The binder covers a patch of molybdopterin adenylyltransferase, from a bacterium of the Terrabacteria group, where an isoleucine-rich strand runs between a helix bearing charged side chains and a short helix that leads into a polar loop. The strand offers both nonpolar side chains and backbone groups available for hydrogen bonding. All structures and binding effects described here come from computation, and none has been measured in an experiment.

The target sequence is: MIKIAVVTISDSASRGQRESTSDKVIAEMVKNIGSVESQIIIPDELDTIVECLQKLADENFMDIILTTGGTGLSPRDVTPEATYKVIDREIIGIPEKMRIETSKYSPNAILSRAVAGTRKDTLIINLPGSPKAVKECLGTILPVLVHTVDVIKGRVVRCGG

The starting design, a minibinder of 63 residues, is: MSKAAKELLKLAKEEGIKIEVRESKNGIPYYLNAKPKKPGSMSNEEAWALARRLQREAFKKFQ

This is the structural model for those sequences.
């Protein structure tokens, strides 16, 4: 059973100034591929994000961590930088695919600084903050998530290429 | 620990959920896990919804 954590990264959601709905969208979209074991909301702060991702991967043994928010160009957007500090190996194709496919719906998709990578046996993927963008990005990569986890965990002896 | 982070911890205990409360450098309370304190007393989804609400309430109280 794939264990999934959903992390909302938002100053305003953390302060209760806005109801977060992207995490609910993510949970619904992944319900048939794994079990959501954690849903949390943390602020746009580098050290906080790093600590959260490390704990979810190293202590809670999540297979997939999906973050939402903090991938744009605002000075407060630091999710990619936190993710780089946490991952062992970058998977550049995942955010590339998301940017290319979602640019069909918004020219601003190429401004995303989303990152994906692995920390030991944990897959970490940054998703955008809005529910609409989440549906578009996550939908693009959803078909390969189970296989990706299986490969990372050594459950597949041949993965192509 | 700030007043808001202490409030979040207090409210969680009162509502029957176990959480690990933290505080950001800017005084925003957050948590790293939420689950029912007694297994079966509520669903995980109920615990997460409650934790989210309590995080909002704790921060607003000491805004």
């Amino acid at each position: 059973m794939i264990k999934i954590a959903v992390v909302t990264i938002s100053d305003s959601a953390s302060r209760g100034q806005r109801e977060s709905t992207s995490d609910k969208v993510i949970a619904e979209m992944v319900k048939n591929i794994g079990s959501v074991e954690s849903q949390i909301i943390i602020p746009d702060e580098l050290d906080t994000i790093v600590e959260c991702l490390q704990k979810l991967a190293d202590e809670n043994f999540m297979d997939i961590i999906l973050t939402t928010g903090g991938t744009g160009l605002s000075p407060r957007d630091v999710t990619p930088e936190a993710t780089y500090k946490v991952i062992d190996r970058e998977i550049i194709g995942i955010p590339e695919k998301m940017r290319i496919e979602t640019s069909k719906y918004s020219p601003n998709a190429i401004l995303s600084r989303a990152v994906a990578g692995t920390r030991k046996d944990t897959l970490i993927i940054n998703l955008p903050g809005s529910p609409k963008a989440v549906k578009e990005c996550l939908g693009t990569i959803l078909p390969v998530l189970v296989h990706t986890v299986d490969v990372i965990k050594g459950r597949v002896v041949r993965c192509g290429g | 620990m700030s007043k808001a982070a202490k409030e979040l911890l207090k409210l969680a205990k009162e509502e029957g959920i176990k959480i690990e409360v933290r505080e950001s450098k800017n005084g925003i309370p957050y948590y790293l896990n939420a689950k029912p304190k007694k297994p079966g007393s509520m669903s995980n989804e109920e615990a997460w919804a409650l934790a989210r609400r309590l995080q909002r309430e704790a921060f607003k109280k000491f805004q």

The binder meets the target with two strands, the loop joining them and its second helix. Each variant is made from the best design so far and compared with it.

The first variant combines Trp48Tyr and Leu50Glu in the binder's second helix, and it is predicted to bind more weakly. Trp48 lies along the target from Val36 to Gln39. The smaller tyrosine gives up target Val36 for Ile40, and binder Arg52 loses its hydrogen bond to target Gln39. Position 50 has no lasting contact with either side chain. The altered packing may explain the loss, but the substitutions are not separated here, and neither is kept.

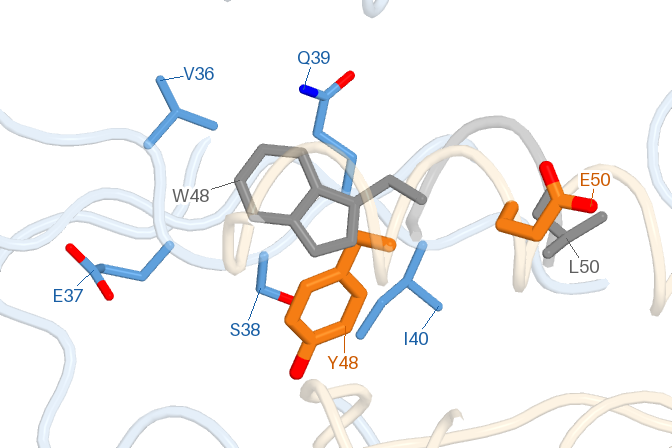
Trp48Tyr and Leu50Glu near target Val36 to Ile40, with old side chains in gray, new ones in orange and target residues in blue. Each close-up shows one of several predicted models, with close polar atoms joined by dashes; a bond that most other predictions lack is treated as absent in the text.

With Leu32Asn, in the second strand, predicted binding is much weaker. Leucine rests against Cys52 and Lys55 of the target helix, whereas the asparagine variant cannot be placed reliably on the target. The two side chains are similar in size, which suggests that a polar amide is a poor match for this nonpolar contact. Leu32 stays.

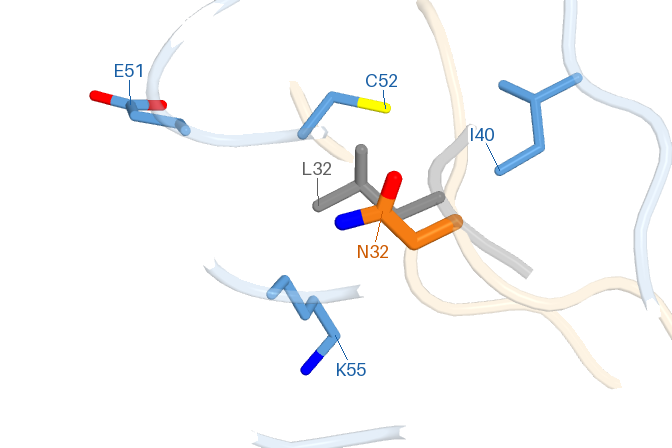
Leu32Asn beside target Ile40, Glu51, Cys52 and Lys55.

Arg52Pro and Phe59Glu, both in the second helix, give a design expected to bind more weakly. Arg52 forms a salt bridge with target Asp23 and touches Gln39 and Ile41, while Phe59 leans on target Arg15. The variant's position on the target is too uncertain for new contacts to be read. Proline lacks the backbone NH that a helix needs and may distort it, though the glutamate could also contribute. Both are dropped.

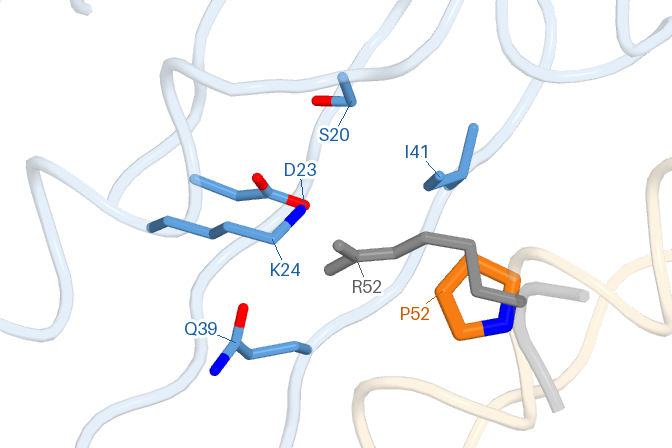
Arg52Pro with target Ser20, Asp23, Lys24, Gln39 and Ile41.

Asn26Leu, in the loop between the strands, leaves predicted binding about the same. Asparagine both touches target Glu45 and hydrogen-bonds to it, and leucine keeps only the packing. The bond seems to add little, as often happens where water can take its place. The starting design remains the best so far.

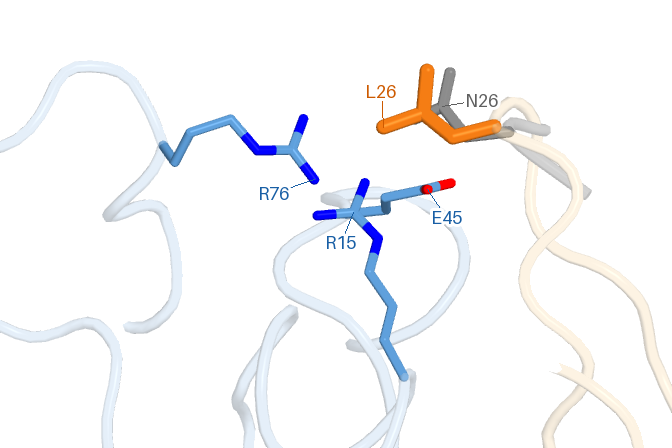
Asn26Leu near target Arg15, Glu45 and Arg76.

A variant pairing Ile19Val, in a loop, with Arg22Phe, in the first strand, is predicted to bind more tightly. Position 19 has no lasting target contact before or after. Arg22 forms a salt bridge with target Glu51 but also sits near the positive charge of target Lys55. Phenylalanine instead lies against that lysine, and binder Leu32 shifts from target Cys52 to Ile40. Trading mixed electrostatics for nonpolar contact is a plausible benefit, but the result belongs to the pair, and both are carried forward.

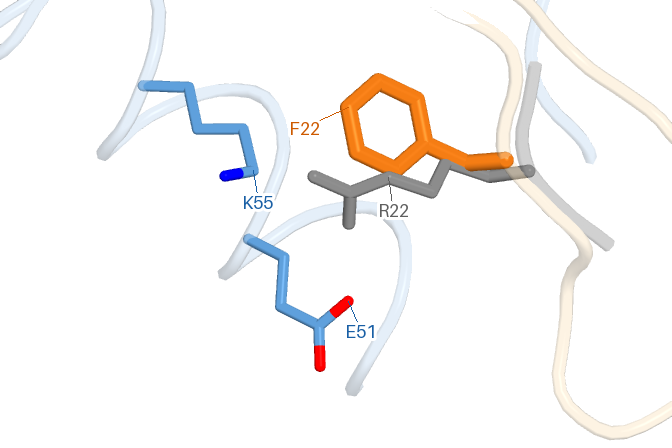
Arg22Phe beside target Glu51 and Lys55.

Trp48Tyr is now made alone, and the design is predicted to bind much more weakly. Where tryptophan spans target Val36 to Gln39, tyrosine touches only Gln39, and binder Arg52 again loses its hydrogen bond to that residue. In this setting the smaller ring apparently covers too little of the strand, so the substitution is set aside.

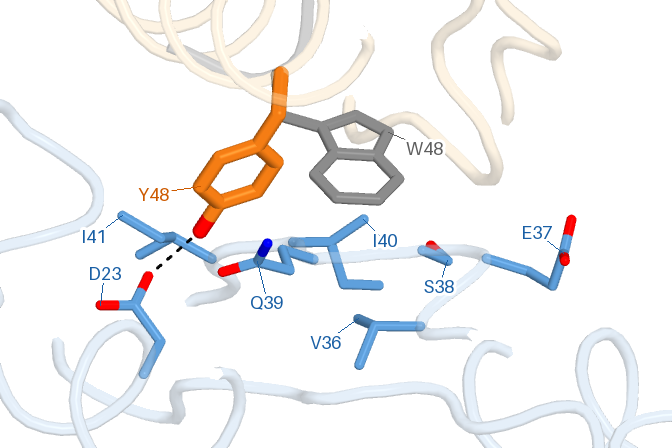
Trp48Tyr with target Asp23 and Val36 to Ile41.

Ala47Leu together with Trp48Tyr gives tighter predicted binding. Tyr48 now hydrogen-bonds to the backbone of target Glu37 and Ser38 while resting on Ser38 and Gln39, and binder Tyr30 gains contact with target Cys52. This variant differs from the previous one only at position 47, so leucine makes the difference when tyrosine is present, despite having no steady contact with the target itself. It may adjust how the helix sits and thus where the tyrosine points. Leucine is not tested beside tryptophan, and both substitutions join the best design so far.

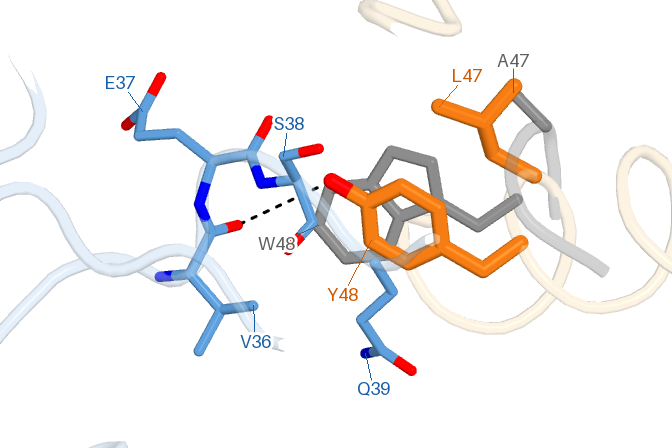
Ala47Leu and Trp48Tyr near target Val36, Glu37, Ser38 and Gln39.

Ala49Glu, at the next position in the helix, makes no appreciable difference to computed binding. Alanine has no lasting target contact. Glutamate reaches target Lys24 to form a salt bridge, but also approaches the negative charge of target Glu19. Attraction and repulsion may roughly cancel, and Ala49 is retained.

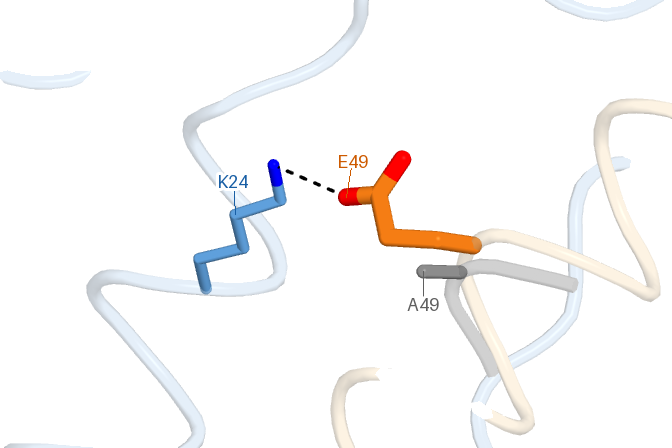
Ala49Glu beside target Lys24.

Tyr30Phe in the second strand and Arg56Tyr in the second helix yield a design expected to bind much more weakly. Without the hydroxyl, residue 30 still touches target Ile42 and Thr48 but loses Cys52. Tyr56 keeps the arginine's contact with target Gly16 and adds Arg15, while binder Ile28 loses target Ser14. These modest shifts do not fully explain so large a drop or show which substitution causes it. Neither is kept.

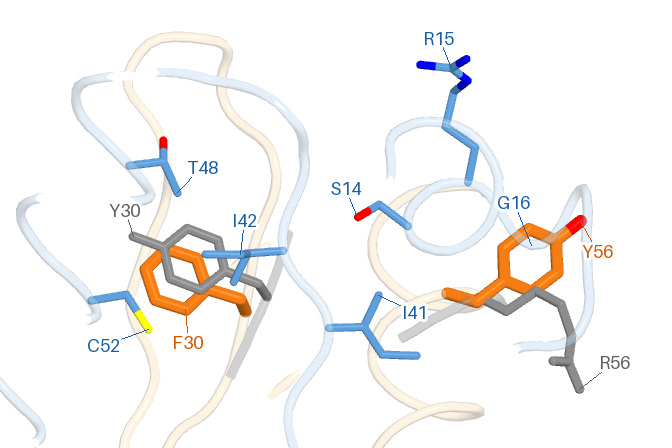
Tyr30Phe and Arg56Tyr with target residues including Ser14, Arg15, Gly16, Ile42, Thr48 and Cys52.

Shortening a side chain of the second helix with Arg52Ala is predicted to tighten binding. At this stage the arginine hydrogen-bonds to the backbone of target Ser20, pairs with Asp23 and rests on Ile41, but it also lies near the like charge of Lys24. Alanine only grazes target Ile41, and binder Asn44 gains a hydrogen bond to the backbone of target Val36. Removing a bulky, flexible cation may relieve repulsion and let the helix settle, and alanine, unlike proline, suits a helix well. Ala52 is carried forward.

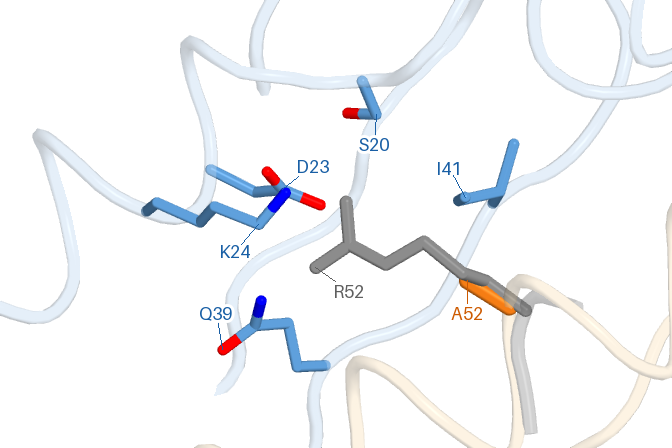
Arg52Ala near target Ser20, Asp23, Lys24, Gln39 and Ile41.

Phe59Ala, toward the end of that helix, is also predicted to bind more tightly. Alanine preserves the contact with target Arg15. Meanwhile binder Arg56 reaches target Glu19, and binder Gln63 hydrogen-bonds to the backbone of target Arg15. The ring may have been holding its neighbors away from the target, so that a smaller residue improves the overall fit. This becomes the best design so far.

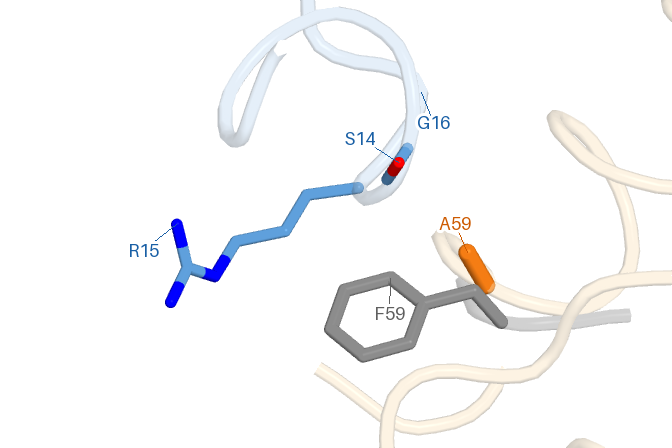
Phe59Ala beside target Ser14, Arg15 and Gly16.

Arg56His, one helical turn back, weakens predicted binding. Histidine keeps contact with target Gly16 and adds a hydrogen bond to the backbone of Ala13, but it no longer reaches Glu19. Binder Tyr48 also loses its packing against target Val36. The new bond apparently fails to make up for arginine's reach and its positive charge near a glutamate, and Arg56 stays.

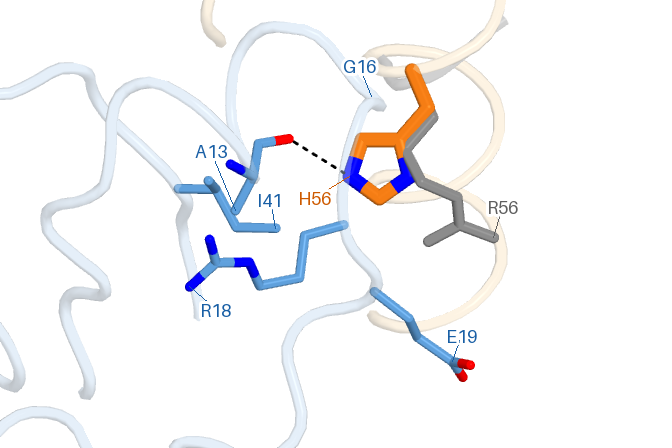
Arg56His with target Ala13, Gly16, Arg18, Glu19 and Ile41.

When Ile28Lys in the second strand is combined with Gln55Ile in the second helix, the design is expected to bind much more weakly. Ile28 nestles against target Ser14, Arg15 and Pro43, and Gln55 hydrogen-bonds to the backbone of target Ile41. No dependable bound arrangement emerges for the variant. Lysine would bring a positive charge beside target Arg15, and an isoleucine side chain cannot hydrogen-bond, so either could be responsible. Both are discarded.

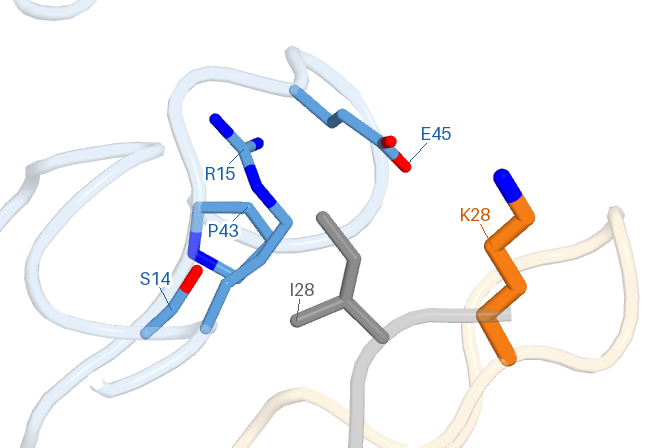
Ile28Lys near target Ser14, Arg15, Pro43 and Glu45.

Phe22Lys with Gln55Phe produces a large fall in predicted binding strength. Phe22 by now only brushes target Lys55, and lysine in its place forms a salt bridge with target Glu51. Phe55 lies against target Ser14 and Ile41 but forfeits the glutamine's bond to the backbone. Binder Tyr30 and Leu32 rearrange on the target helix, binder Lys25 loses its backbone hydrogen bond to target Glu45, and binder Ile28 parts from target Ser14. Both variants lacking Gln55 fare poorly, which suggests that its bond matters, although neither isolates it. The pair is not kept.

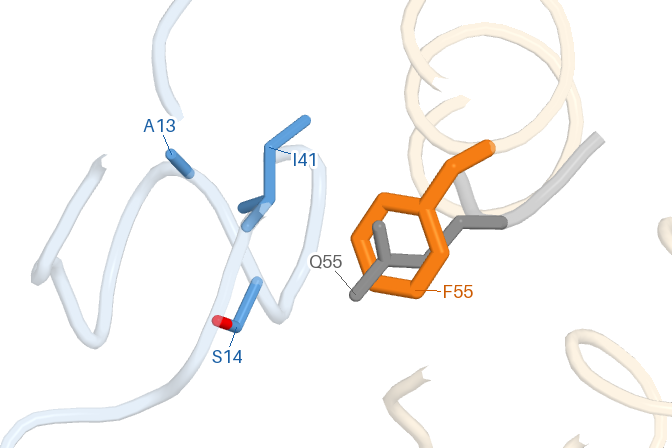
Gln55Phe beside target Ala13, Ser14 and Ile41.

Tyr31Phe, in the second strand, and Asn33Phe, in the loop after it, give a variant predicted to bind more weakly. Residue 31 still rests on target Ile40 but loses its hydrogen bond to the backbone of Gln39. Residue 33 exchanges a hydrogen bond to target Asn60 for broad contact with Glu37, Ser38, Leu56, Asn60 and Met62. Among other shifts, binder Leu32 leaves target Ile40 for Cys52, and binder Tyr48 loses its bond to the backbone of target Val36. The added packing seems not to repay the lost polar contacts, so Tyr31 and Asn33 remain.

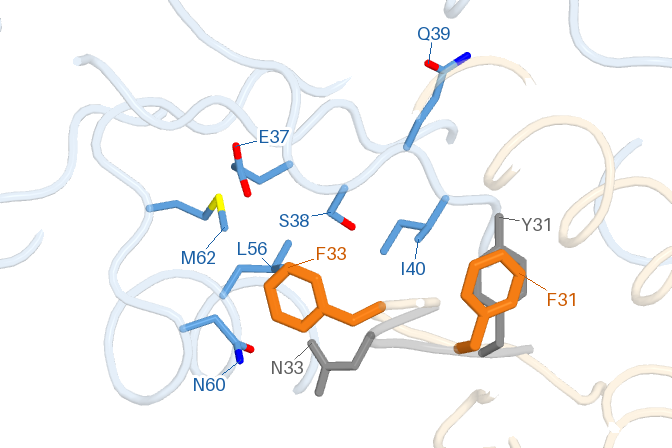
Tyr31Phe and Asn33Phe with target Glu37 to Ile40, Leu56, Asn60 and Met62.

For Leu32Ile combined with Ala59Met, the prediction is weaker binding. Isoleucine keeps target Lys55, trades Ile40 for Cys52 and Leu56, and makes a backbone hydrogen bond to Ser38. Methionine touches target Arg15, as alanine does. Elsewhere, binder Lys25 loses its backbone bond to target Glu45, and binder Tyr30 loses target Cys52. Different branching at 32 or added bulk at 59 may nudge the binder out of position, and neither is adopted.

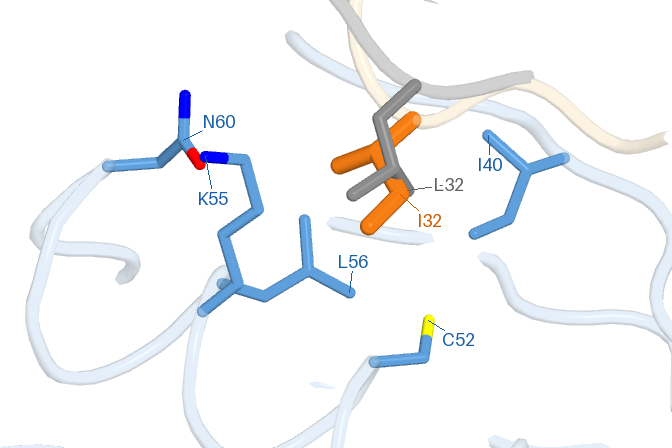
Leu32Ile near target Ile40, Cys52, Lys55, Leu56 and Asn60.

The best design overall carries Ile19Val, Arg22Phe, Ala47Leu, Trp48Tyr, Arg52Ala and Phe59Ala. It is predicted to bind much more tightly than the starting design, and its interface is modelled with confidence.

Its sequence is: MSKAAKELLKLAKEEGIKVEVFESKNGIPYYLNAKPKKPGSMSNEELYALAARLQREAAKKFQ

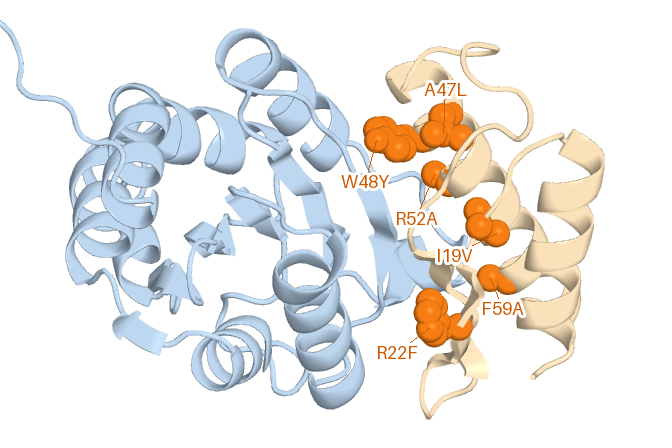
The whole final complex, with the target in pale blue, the binder in pale orange and side chains that differ from the start as orange spheres.

Against this target, the predictions favor a binder that hydrogen-bonds to the target backbone between Val36 and Ile41, here through binder Tyr31, Asn44, Tyr48 and Gln55. Tyrosine at 48 is favored only in the company of Leu47. Nonpolar packing accompanies these bonds, with binder Ile28 against target Ser14, Arg15 and Pro43, binder Tyr30 against target Ile42, Thr48 and Cys52, and binder Leu32 against target Ile40 and Lys55. Binder Ser24 and Lys25 supply polar partners for target Glu45 and Asp47, while position 26 tolerates leucine. The predictions also favor small residues at binder positions 52 and 59, a long arginine at 56, and phenylalanine at 22 as tested alongside Val19.

They disfavor a polar amide at binder position 32. With less certainty, because the substitutions come in pairs, they also disfavor proline in the second helix, lysine at 28, a nonpolar replacement for Gln55, and loss of the hydroxyls at 30 and 31. Salt bridges that bring like charges together, as at binder positions 22, 49 and 52, offer no predicted advantage on this surface.